A tryptophan in a loop of the flagellar assembly factor FliW, from unclassified Eubacteriales, lies among methionines and phenylalanines at the site this 74-residue minibinder is designed to cover.

Target sequence: MFIKTKDFKNVEINENDIIKFPQGIYGYEDVKNYVVLNNPDNQWMMHLQSVEDENPRFILLDPFMFIENYLPVLPEGTLELLQAKKHDEINILVVAVIPASVKDITINLKSPVIINFEKKIAAQIILENRDYSVRTRLFPAEKGISERVV

Starting binder: LVSEDKREFVREVVKLINRTVKYIRENGIKMKNEELIEEEAKEIKELVDSRDDLTESEKQFLLEMYRYKLSQLN

Backbone model:
Amino acid sequence: MFIKTKDFKNVEINENDIIKFPQGIYGYEDVKNYVVLNNPDNQWMMHLQSVEDENPRFILLDPFMFIENYLPVLPEGTLELLQAKKHDEINILVVAVIPASVKDITINLKSPVIINFEKKIAAQIILENRDYSVRTRLFPAEKGISERVV
Amino acid sequence: LVSEDKREFVREVVKLINRTVKYIRENGIKMKNEELIEEEAKEIKELVDSRDDLTESEKQFLLEMYRYKLSQLN
Repeated sequence: MFIKTKDFKNVEINENDIIKFPQGIYGYEDVKNYVVLNNPDNQWMMHLQSVEDENPRFILLDPFMFIENYLPVLPEGTLELLQAKKHDEINILVVAVIPASVKDITINLKSPVIINFEKKIAAQIILENRDYSVRTRLFPAEKGISERVV
Repeated sequence: LVSEDKREFVREVVKLINRTVKYIRENGIKMKNEELIEEEAKEIKELVDSRDDLTESEKQFLLEMYRYKLSQLN
């Protein structure tokens, strides 16, 4: 089937590659069907594209490649929600906001997007950890230099 | 998805960048001009260029991360 995308125009996809978000994503709770599109220029920046329309489209990053000591504590029942028996059956990814300058990339460490690629089911999970922010700079300013910036 | 080997390599590069920047900061070393930043960045460039499975965009992403962190030390 062909879908309209934000970044690649019309793309042919297999219906078997459609990932269900039964609860949607925050701000887009009515949008349930997505596909992950690979970015040929950068494999760690994945496009989560709505199947129904060119919007919404999210950029997902693997936080464990870039954030030392990211330790999300998944709420009880998360594996069952994602039809997983073990943690290695799910992938923990984060939504990135990419402005014109790469230096200003932010990621949502507080509400990861968790995908079971085998079962084609996913959810955005809000962590109860107080240590994580919805808008974390991927390239933070150095300590002591950036304390004046808000 | 990124292969396990490539994923681990990128993690190690990011750790090295963070440790090096921390060392430079803690020893009061200043990155006063772009020539010093580029000279320091060559060490990471050589490491990143040792991989033939990184795209140019991926290499530049890691190098820009390092250059940016160094530029905060002037």

That tryptophan is the target's W44, and the binder meets it mainly with helices 1 and 3. Every structure and outcome here is computed, with each edit's effect inferred from a predicted complex rather than measured. Each candidate is compared with the parent, the best design so far.

What does R25F/M65A do? In binder helix 1, R25 forms a salt bridge with target E142, while the binder's M65, in helix 3, rests on target F139. The pair is predicted to boost binding and becomes the parent. F25 lies against target E142 and I145, A65 still reaches F139, and binder K69 gains a hydrogen bond to the target's P140 backbone. Added nonpolar contact may help, though neither edit can be credited alone.

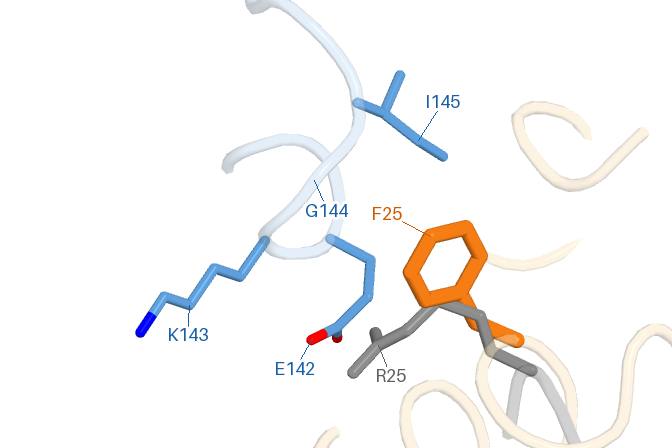
R25F near target E142, G144 and I145, with the old side chain gray, the new one orange and target residues blue. Each close-up shows one of several predicted models, with close polar atoms joined by dashes; the text goes by what most predictions agree on, which may be fewer bonds.

How does E58K fare? E58, in binder helix 3, touches target N42 and W44 and hydrogen-bonds to the Q43 backbone. Affinity is expected to drop sharply, and no reliable complex emerges. Lysine reverses the charge and cannot accept a hydrogen bond, which probably loosens the hold on this loop.

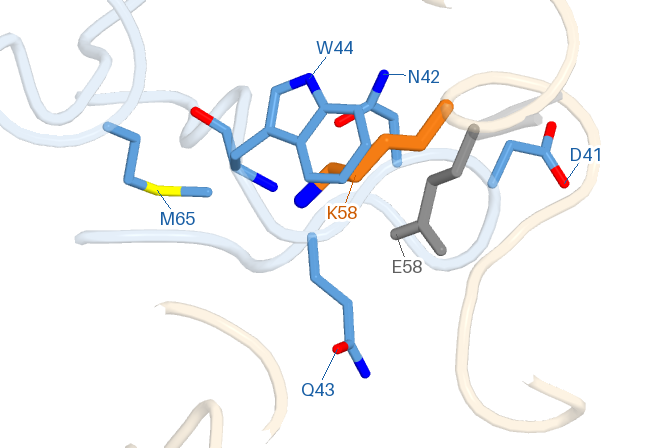
E58K laid onto the parent's pose, near target N42, Q43 and W44.

What about T55V? T55, in the loop before binder helix 3, hydrogen-bonds to the backbone of target D41. The edit is predicted to diminish binding greatly, leaving the binder's placement uncertain. Valine keeps threonine's shape but lacks its hydroxyl, suggesting that the bond matters.

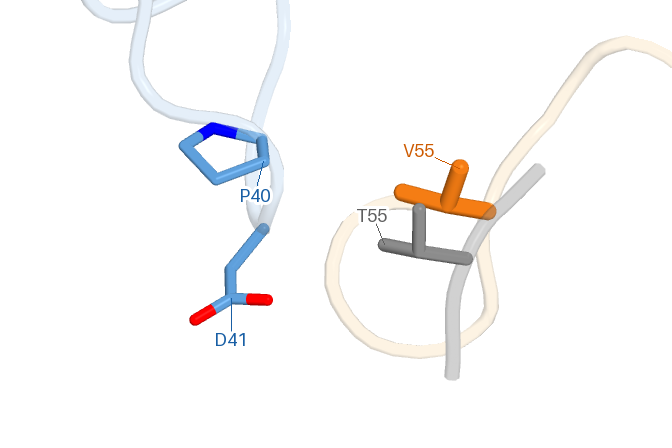
T55V beside target P40 and D41.

What follows from L54W? The binder's loop residue L54 only grazes target W44. A large reduction in affinity is expected, with no dependable binding arrangement. The bulky indole may crowd the loop that holds T55.

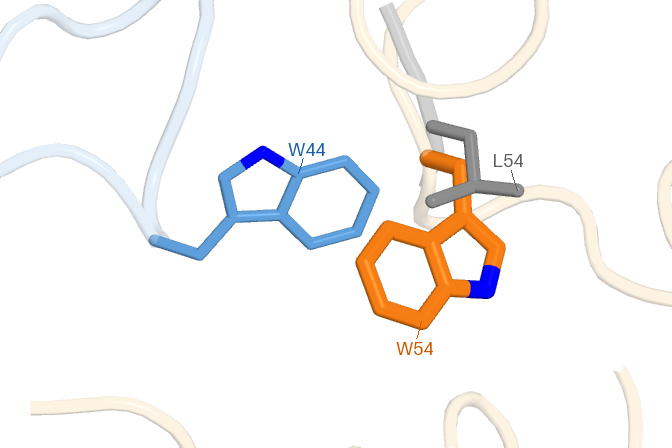
L54W beside target W44.

How does L1W/E58Q compare? L1, at the binder's tip, leans on target M46 and F117, and E58 holds the target's N42–W44 stretch. Together the edits are predicted to diminish binding severely, and the model finds no convincing fit. Either added bulk or lost charge could be responsible.

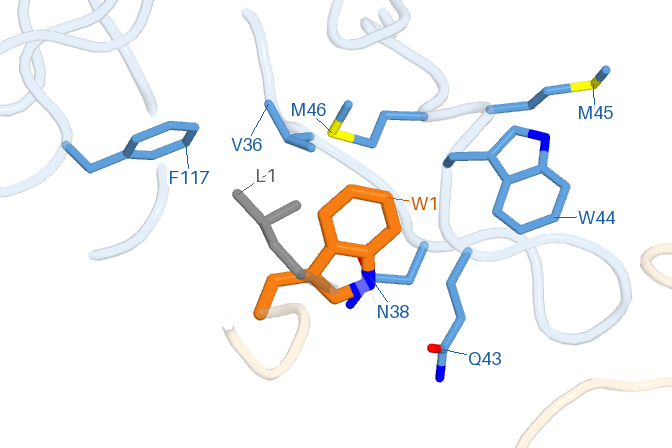
L1W laid onto the parent's pose, near target W44, M46 and F117.

What happens with A65E/Q72K? In binder helix 3, A65 touches target F139, and Q72 brushes target I145 and R148. This candidate is expected to reduce affinity greatly and has no trustworthy placement. A carboxylate against a phenyl ring, or lysine near arginine, could be costly; the two cannot be separated.

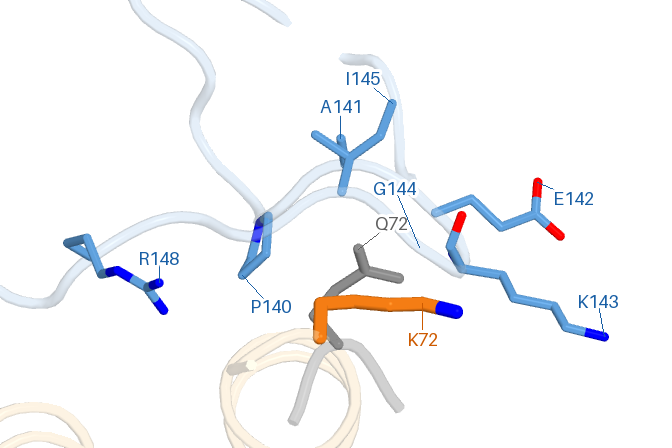
Q72K near target A141, I145 and R148.

And L1M/Q72K? Binder L1 contacts target M46 and F117, while Q72 sits at the edge of target I145 and R148. Predicted binding falls steeply, again without a credible complex. Sharing Q72K with the previous candidate makes lysine a suspect, but it is never tested alone.

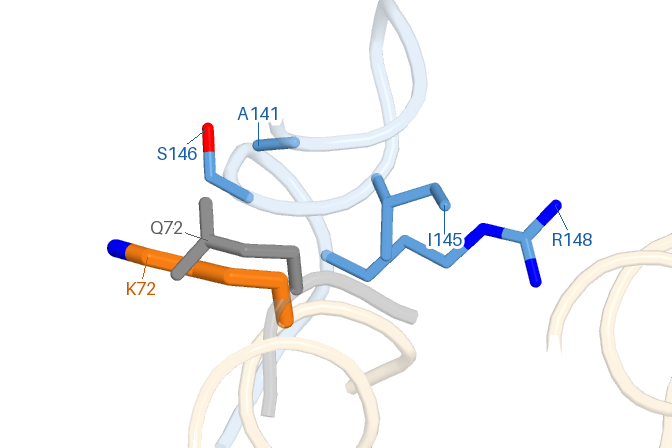
Q72K near target I145, S146 and R148.

Where does T55S/S57E lead? Binder T55 bonds to the target's D41 backbone, and S57, early in helix 3, rests against D41. The pair is expected to reduce affinity drastically, and the binding geometry becomes uncertain. Serine keeps the hydroxyl but drops a methyl, while glutamate brings negative charge near an aspartate. Either might do the harm.

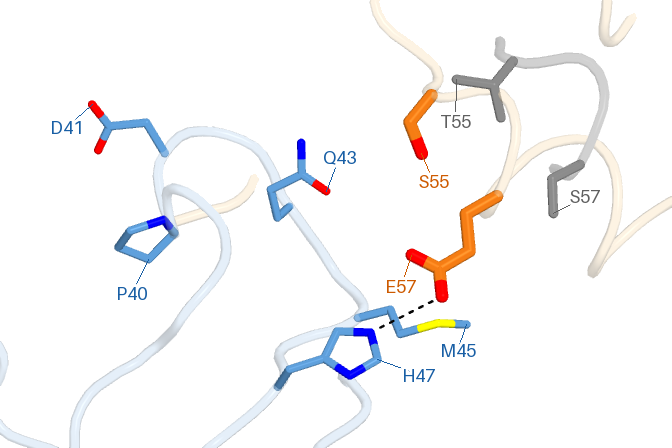
T55S/S57E near target P40, D41 and Q43.

What does S57G bring? The binder's S57 touches target D41. Predicted binding is essentially unchanged, and the parent stays. Glycine just skims target D41 and N42, and binder L1 loses target M46. The serine side chain seems dispensable in this parent.

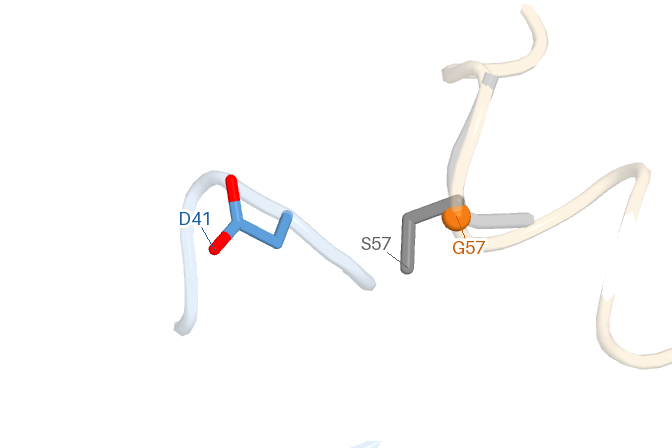
S57G beside target D41.

How does Y68E play out? Y68, in binder helix 3, lies along target K103 and hydrogen-bonds to target R137. The edit is predicted to diminish binding. Glutamate touches target S101 and K103 and bonds to the V102 and K103 backbone, but the R137 bond is gone. The new polar contacts apparently cannot replace tyrosine's ring and reach.

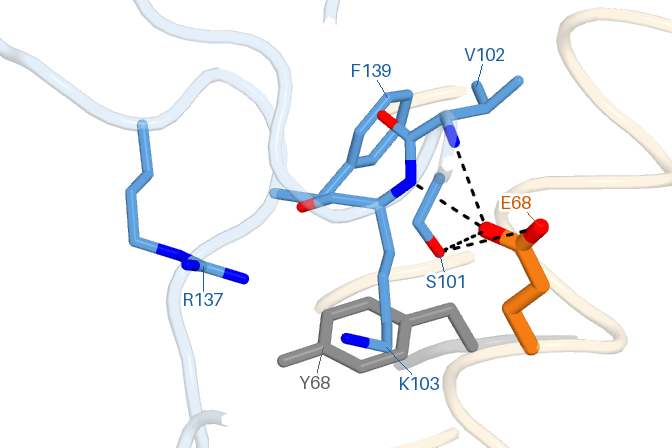
Y68E near target S101, V102, K103 and R137.

What comes of T55N? Binder T55 supplies the hydrogen bond to the target's D41 backbone. Affinity is expected to fall heavily, and no firm placement is found. Asparagine can hydrogen-bond too, so threonine's particular length and branching probably matter.

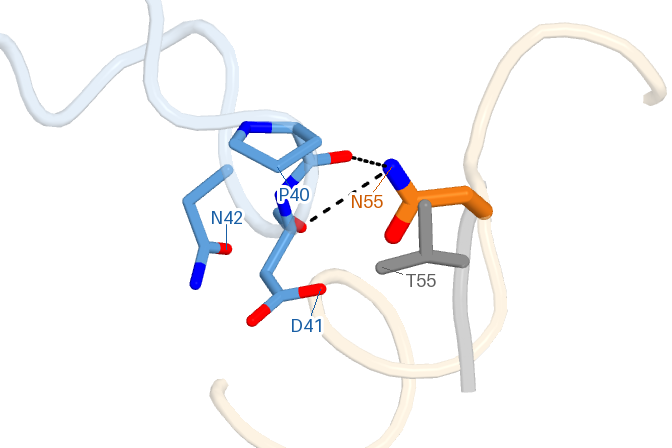
T55N near target P40, D41 and N42.

What is the effect of Q72L? Binder Q72 makes only glancing contact with target I145 and R148. The edit is expected to enhance affinity and is carried forward. L72 settles against target A141 and E147; binder K69 gains target F139 and L73 gains I145, although F25 leaves E142. Leucine likely helps the helix end nestle against the nonpolar parts of this loop.

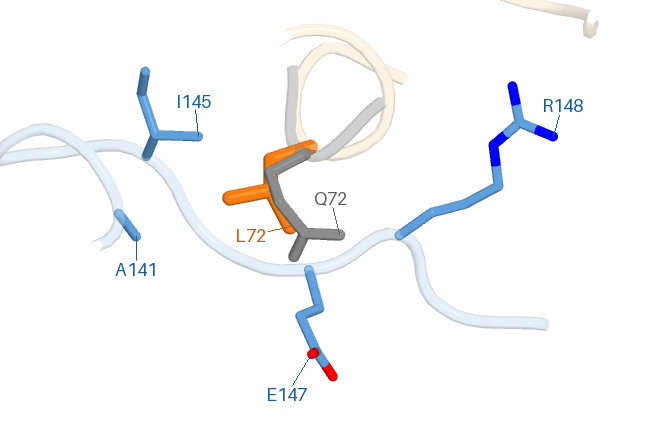
Q72L near target A141, I145, E147 and R148.

How about T55D? In the new parent, T55 both touches target D41 and bonds to its backbone. A large loss of binding is predicted. Aspartate bonds to target Q43 instead, and the interface shifts: binder L1 and S3 pick up target N42, while K6 loses Q43 and V14 loses F66. Aspartate cannot donate threonine's hydrogen bond and may repel D41.

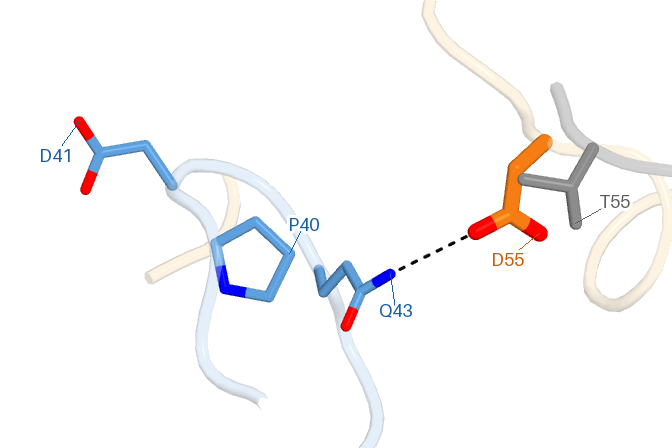
T55D near target P40, D41 and Q43.

What does L36E change? L36, in binder helix 2, has no lasting contact with the target. The edit is predicted to boost binding and joins the parent. Glutamate makes no steady contact either, so the interface does not explain the gain.

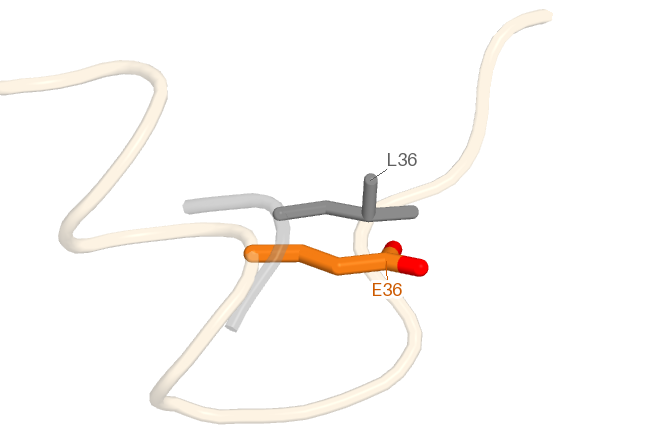
L36E, with no target residue close enough to draw.

What results from F61M? F61, in binder helix 3, sits among target W44, M45, F66, V102, I105, L138 and F139. Methionine is expected to enhance affinity and is kept. It retains only W44, M45, V102 and F139, and some neighboring nonpolar contacts also lapse, while binder S57 gains a hydrogen bond to target N42. A flexible side chain may let the helix seat more comfortably.

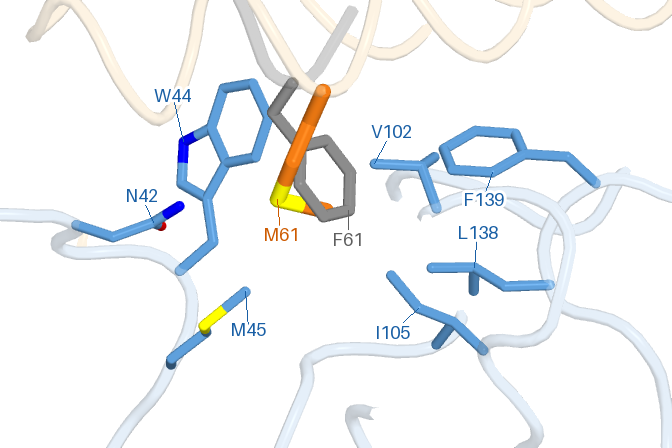
F61M among target W44, M45, V102 and F139.

What about N74S? N74, the binder's terminal residue, has no persistent target contact. Expected affinity stays about level, so the parent is retained. Serine likewise stays clear, and the loss of binder Y68's hydrogen bond to target E147 has no evident cost.

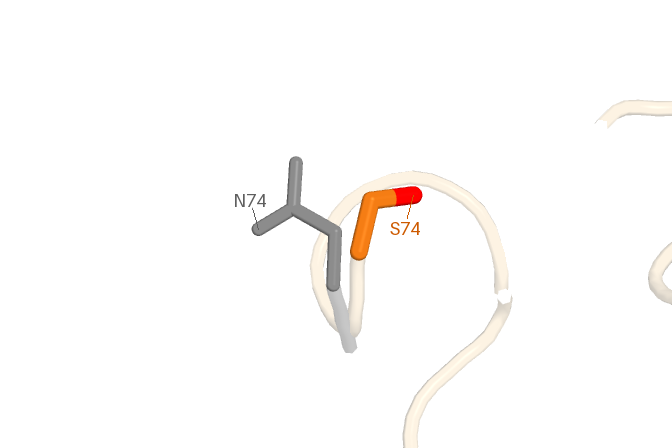
N74S, with no target residue near enough to show.

The best design carries R25F/L36E/F61M/M65A/Q72L. It is predicted to bind far better than the start, with a confidently modelled interface.

Final binder: LVSEDKREFVREVVKLINRTVKYIFENGIKMKNEEEIEEEAKEIKELVDSRDDLTESEKQMLLEAYRYKLSLLN

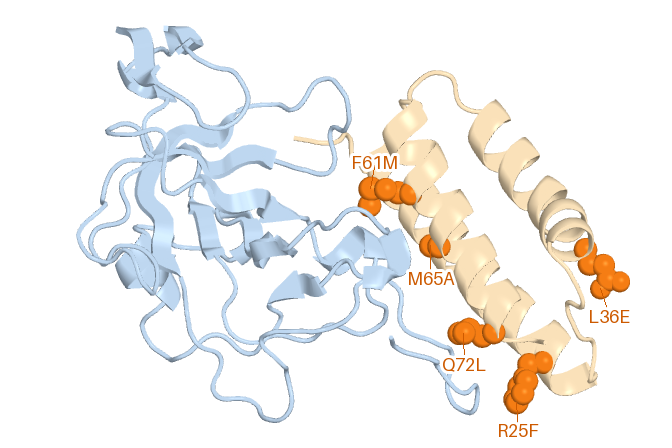
The final complex, with the target pale blue, the binder pale orange and side chains that differ from the start as orange spheres.

The predictions favor a nonpolar center with precise polar contacts beside it. Binder V10, V14, M61, L62 and A65 cover the patch formed by target W44, M45, M65, F66, V102 and F139, with methionine preferred to phenylalanine at 61. Against the target's D41–W44 loop, keep threonine at binder position 55 and glutamate at 58 for their backbone hydrogen bonds. Along the target's P140–E147 stretch, the favored design places leucine at 72, lysine at 69 and phenylalanine at 25, the last tested only alongside alanine at 65. Tyrosine suits binder position 68 beside target K103, and glutamate is favored at 36 for reasons the contacts leave open.

Avoid tryptophan at binder position 54, valine, asparagine or aspartate at 55, lysine at 58 and glutamate at 68. Treat L1W, L1M, T55S, S57E, E58Q, A65E and Q72K with caution, since each appears only in pairs predicted to bind much more weakly.